Side-chain replacements in an antibody Fv against a prophage protein

The target was a prophage protein from Enterobacterales: MDKLTPCEVADVLFNLSRMLEVAQMLICDPEGEDIGYELLGFAQQRAAKAANNIEGVNYARTAA

The starting Fv, numbered sequentially along each chain, was: VH: DVQLQESGPGLVKPSQSLSLTCSVTGYSILIEHMDSWIRQFPGNKLEWMGYILGESYTKFNPSLKSRFSITRDTSKNQFFLKLNSVTTEDTATYYCTRLEISLRAIAFWGQGTSVTVSS VL: DIQLTQTTSSLSASLGDRVTISCRASQDISRNLNWYQQKPDGTVKLLIYYSSRLHSGVPSRFTASGSGRDYSLAISNLEQEDIATYFCQQSSNLPLTFGGGTKLEIK

All structures and binding outcomes here were computed, with no affinity measurements behind them.

1. The first variant, VL N32F+Y49W, was predicted to be very harmful. In the starting design, VL Asn32 hydrogen-bonded to target Arg18, while the framework residue VL Tyr49 only grazed target Phe14 and Asn15. The variant could not be placed reliably on the target. Losing the polar amide or adding ring bulk may have been responsible, and the start remained the incumbent.

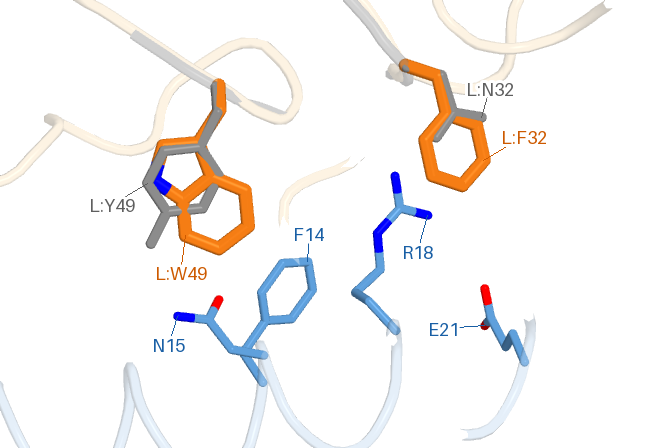
VL N32F+Y49W laid onto the earlier pose, with old side chains gray, new ones orange, and target Phe14, Asn15, Arg18 and Glu21 blue. The close-ups each come from a single predicted structure, whose polar contacts are dashed; the text counts only contacts that most of the models share.

2. VH L53F+E55K, in CDR-H2, outperformed the start in silico and became the incumbent. VH Phe53 lay against target Leu26 and Ile35, as leucine had, and neither residue at VH 55 made lasting contact. Elsewhere, VH Arg104 gained packing on target Val22, while VH Leu30 left target Phe42 and VH Glu32 left target Met19. These contacts did not clearly explain the gain.

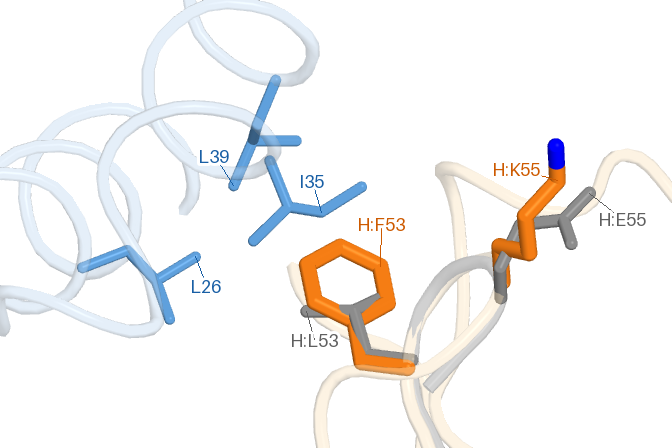
VH L53F+E55K beside target Leu26, Ile35 and Leu39.

3. With VH Y57F+K59V+I101L+S102T, the modelled interface deteriorated sharply, leaving no dependable pose. VH Tyr57 had hydrogen-bonded to target Asp29, and VH Lys59 had formed salt bridges with target Asp29 and Glu31. Neither new side chain could serve this acidic patch, a plausible cause, although the two CDR-H3 replacements also reshaped residues resting on target Met19.

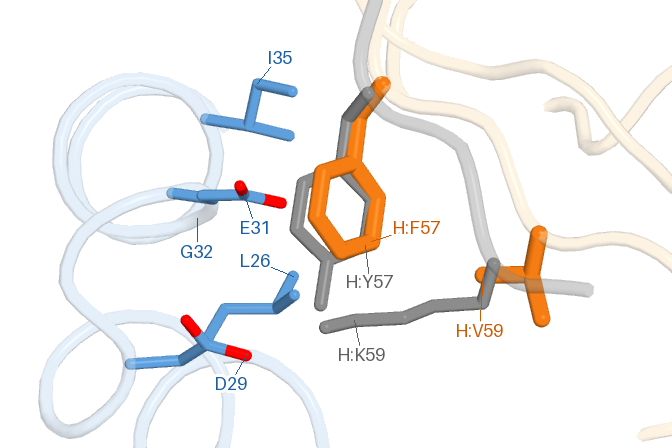
VH Y57F+K59V with target Leu26, Asp29, Glu31, Gly32 and Ile35.

4. VH F53N+Y57S+I101V+L103Y was predicted to diminish binding greatly, and no convincing complex emerged. VH Phe53 and Tyr57 had covered target Leu26 and Ile35, while VH Ile101 had covered target Met19, Val22 and Leu39. Smaller or more polar side chains probably suited this hydrophobic surface poorly. VH Leu103 had made only glancing contact.

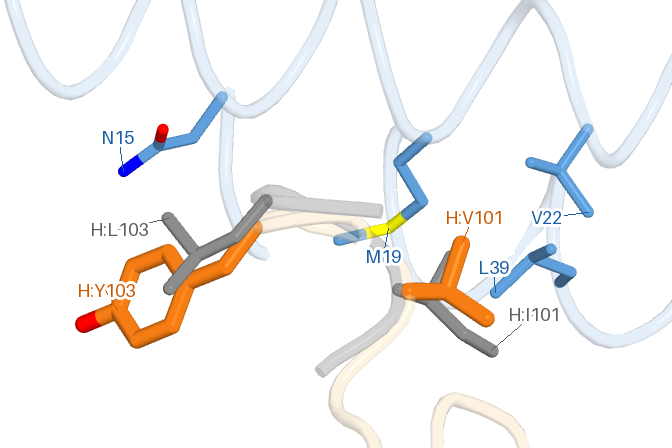
VH I101V+L103Y near target Asn15, Met19, Val22 and Leu39.

5. VH E32K+F53L with VL Y50F+R53G underperformed the incumbent in silico. VH Lys32 still touched target Phe42, but lost glutamate's salt bridge to target Arg46. VL Gly53 gave up both a salt bridge to target Asp11 and packing on target Phe14. VH Leu53 and VL Phe50 kept their predecessors' contacts, making the lost charge pairs likelier suspects.

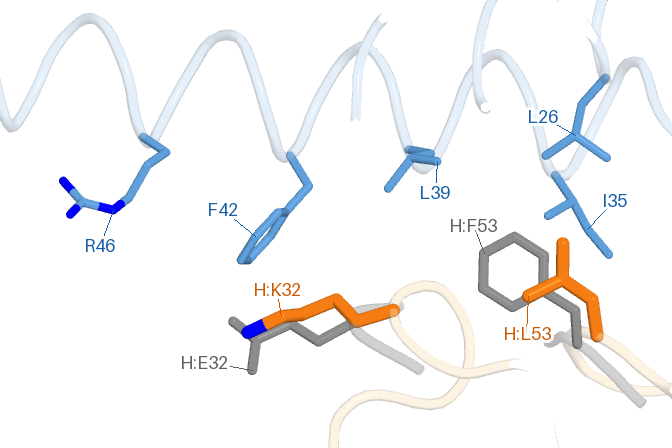
VH E32K+F53L with target Leu26, Ile35, Leu39, Phe42 and Arg46.

6. VH F53L+S56G+S102G+R104I was predicted to be harmless, but did not displace the incumbent. In CDR-H3, VH Ile104 retained packing on target Arg18 and Val22, shedding both a salt bridge to target Glu21 and a positive charge close to target Arg18. Those effects may have offset each other. VH Gly102 traded packing for a backbone hydrogen bond to target Asn15.

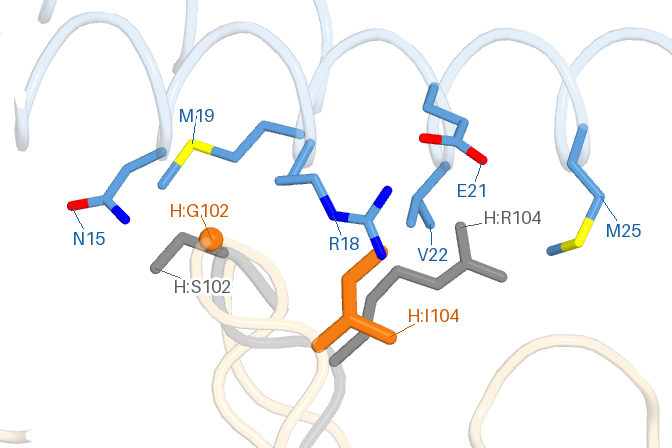
VH S102G+R104I among target Asn15, Arg18, Met19, Glu21, Val22 and Met25.

7. VH F53L+S102A left predicted binding about level and was not carried forward. VH Leu53 still met target Leu26 and Ile35, and VH Ala102 sat against target Asn15 and Met19 just as serine had. The serine hydroxyl therefore seemed dispensable.

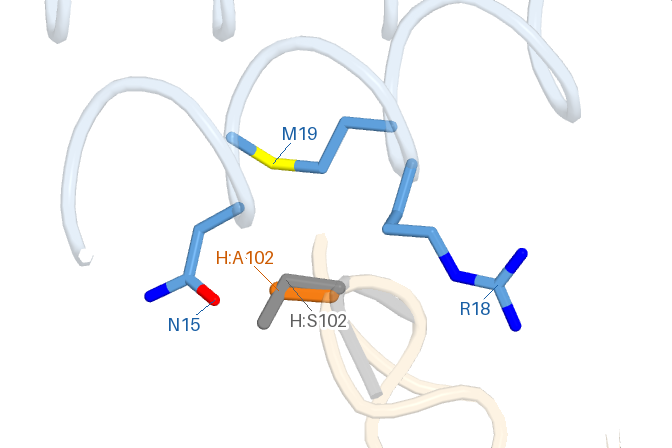
VH S102A beside target Asn15, Arg18 and Met19.

8. VH Y57V+S102T underperformed badly in silico, with no trustworthy placement. Besides bonding to target Asp29, VH Tyr57 had spread across target Leu26, Glu31, Gly32 and Ile35, a span probably beyond valine's reach. However, the branched VH Thr102, also present in variant 3, could have contributed.

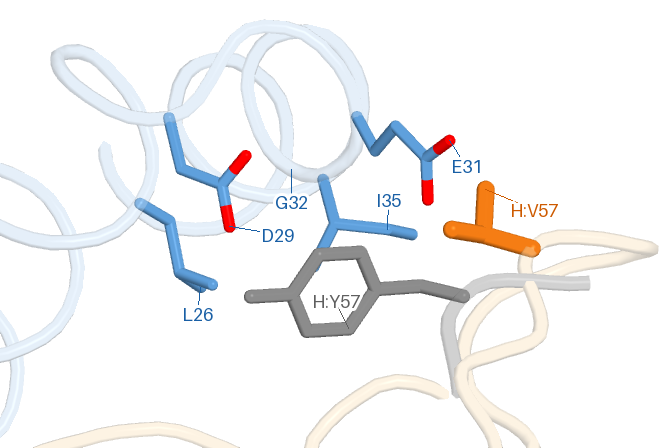
VH Y57V with target Leu26, Asp29, Glu31, Gly32 and Ile35.

9. Combining VH L103V with VL Y50R was predicted to be severely harmful, and the binding pose became uncertain. In CDR-L2, VL Tyr50 had rested on target Phe14 and Arg18, both natural partners for an aromatic ring. Arginine there may have repelled target Arg18, though the replacement at the peripheral VH 103 could not be ruled out.

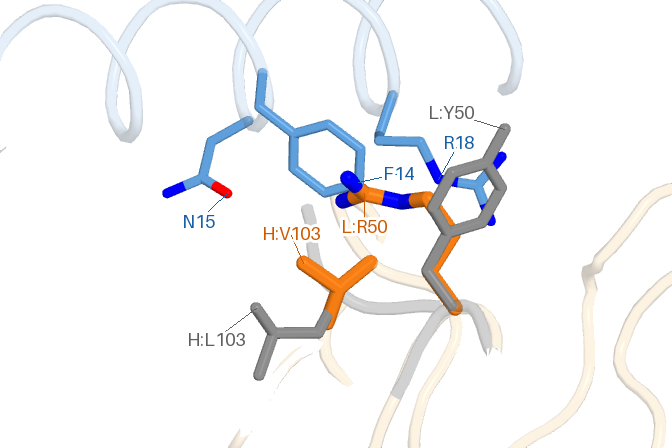
VL Y50R and VH L103V laid onto the earlier pose, near target Phe14, Asn15 and Arg18.

10. VH I31V with VL R53M was predicted to diminish binding. In CDR-H1, the shorter VH Val31 kept target Glu38, Leu39 and Phe42 but no longer reached target Ile35. VL Met53 preserved packing on target Phe14 but had no charge to pair with target Asp11. VH Arg104 also lost contact with target Val22, and any of these losses could have mattered.

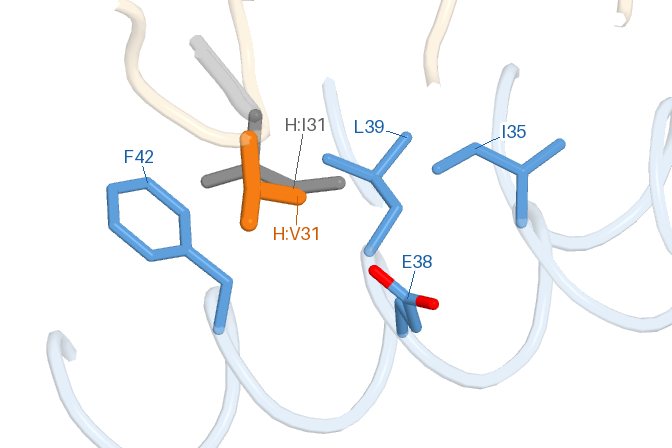
VH I31V against target Ile35, Glu38, Leu39 and Phe42.

11. Under VL Y50S+R53L, the modelled interface deteriorated drastically, and no credible pose remained. The pair removed the ring lying on target Phe14 and Arg18 along with the charge facing target Asp11. Together with variants 5, 9 and 10, this suggested that CDR-L2 anchored this part of the site.

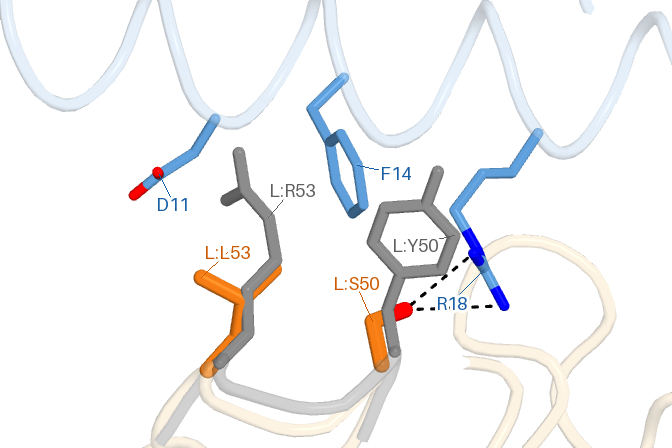
VL Y50S+R53L with target Asp11, Phe14 and Arg18.

12. VH S102A+R104I was predicted to boost binding and became the incumbent. VH Ala102 touched target Asn15, though no longer target Met19. VH Ile104 kept packing on target Arg18 and Val22, giving up the salt bridge to target Glu21. Relief of repulsion from target Arg18 may have helped, but each replacement had already appeared in a neutral variant, so the benefit apparently depended on the accompanying residues.

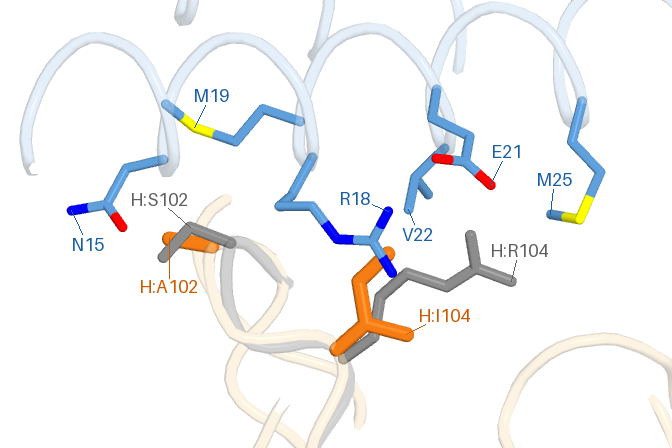
VH S102A+R104I among target Asn15, Arg18, Met19, Glu21, Val22 and Met25.

13. VH Y51L+Y57I+I101W with VL Y50L underperformed the new incumbent by a wide margin in silico, and the pose shifted. VH Ile57 lacked the bond to target Asp29 and settled on target Asp34, Ile35 and Glu38. VH Trp101 lost target Val22, VL Leu50 merely brushed target Arg18, and VH Ile31 lost most of its packing. New CDR-H2 contacts with target Glu38 and Phe42 evidently did not compensate.

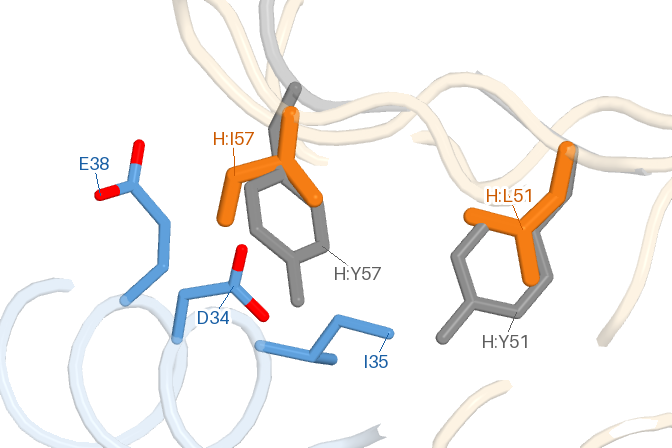
VH Y51L+Y57I near target Asp34, Ile35 and Glu38, with the old binder laid onto the new pose.

14. VL N32D+S91T was predicted to be harmless without being helpful, so the incumbent stayed. VL Asp32 turned the hydrogen bond with target Arg18 into a salt bridge, but brought negative charge close to target Glu21. Attraction and repulsion plausibly cancelled. Neither residue at VL 91 engaged the target consistently.

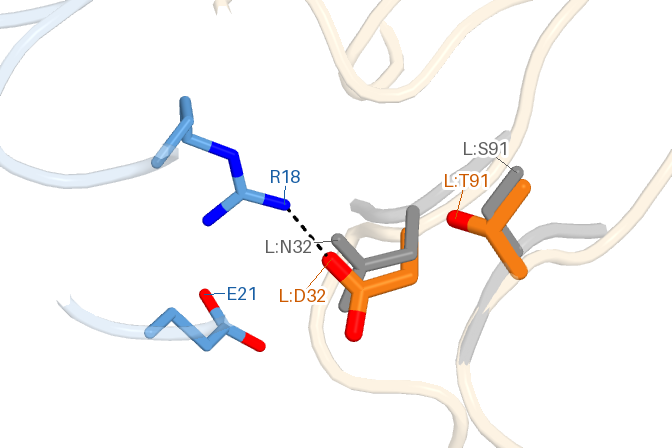
VL N32D+S91T beside target Arg18 and Glu21.

15. With VH E32L+M34F+F53L+L103I, the modelled interface improved, and all four replacements were kept. VH Leu32 held on to target Phe42 without the salt bridge to target Arg46, and VH Phe34 packed against target Val22, which methionine had scarcely reached. VH Leu53 kept target Leu26 and Ile35 but lost target Leu39, while VH Ile103 stayed marginal. Elsewhere, VH Ile29 reached target Phe42, VH Lys59 paired with target Glu31, and VH Ala102 made a backbone hydrogen bond to target Asn15. Better hydrophobic fit may have driven the gain, though no single replacement was isolated.

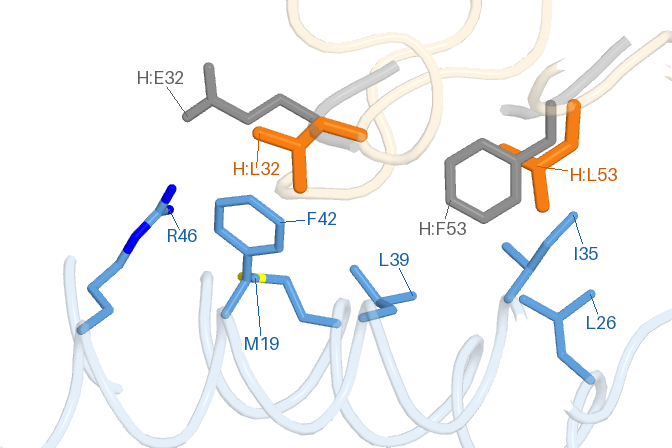
VH E32L+F53L with target Met19, Leu26, Ile35, Leu39, Phe42 and Arg46.

Variant 15 was the best overall and far outperformed the start in silico, with a confidently modelled interface. It carried VH E32L+M34F+E55K+S102A+L103I+R104I and an unchanged VL: VH: DVQLQESGPGLVKPSQSLSLTCSVTGYSILILHFDSWIRQFPGNKLEWMGYILGKSYTKFNPSLKSRFSITRDTSKNQFFLKLNSVTTEDTATYYCTRLEIAIIAIAFWGQGTSVTVSS VL: DIQLTQTTSSLSASLGDRVTISCRASQDISRNLNWYQQKPDGTVKLLIYYSSRLHSGVPSRFTASGSGRDYSLAISNLEQEDIATYFCQQSSNLPLTFGGGTKLEIK

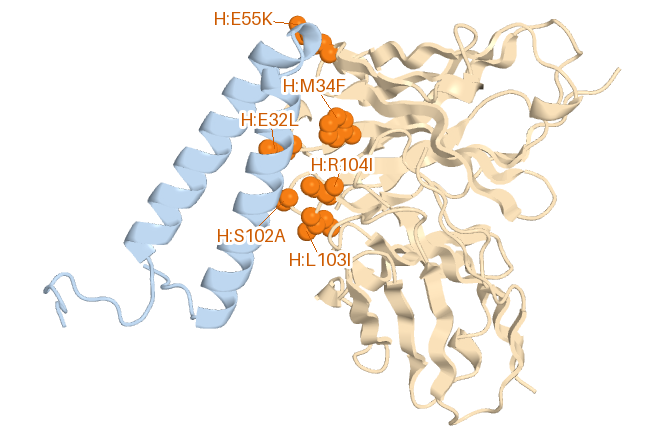
The whole final complex, with the target pale blue, the binder pale orange and side chains differing from the start as orange spheres.

So what did this target want? Across its helical surface, the predictions favored hydrophobic side chains: VH Ile31 and Leu32 at target Phe42, VH Phe34, Ile101 and Ile104 around target Val22, and leucine or phenylalanine at VH 53 over target Leu26 and Ile35. A small residue suited VH 102, beside target Asn15.

Around that core, they favored aromatic rings with matching charges: VH Tyr57 and Lys59 at target Asp29 and Glu31, and VL Tyr50 and Arg53 at target Asp11, Phe14 and Arg18. Asparagine or aspartate at VL 32 served target Arg18.

They disfavored every variant that replaced VH Tyr57, VH Ile101, VL Tyr50 or VL Arg53, although none of these was changed alone. By contrast, the salt bridges to target Glu21 and Arg46 could be given up in designs that kept the nearby packing.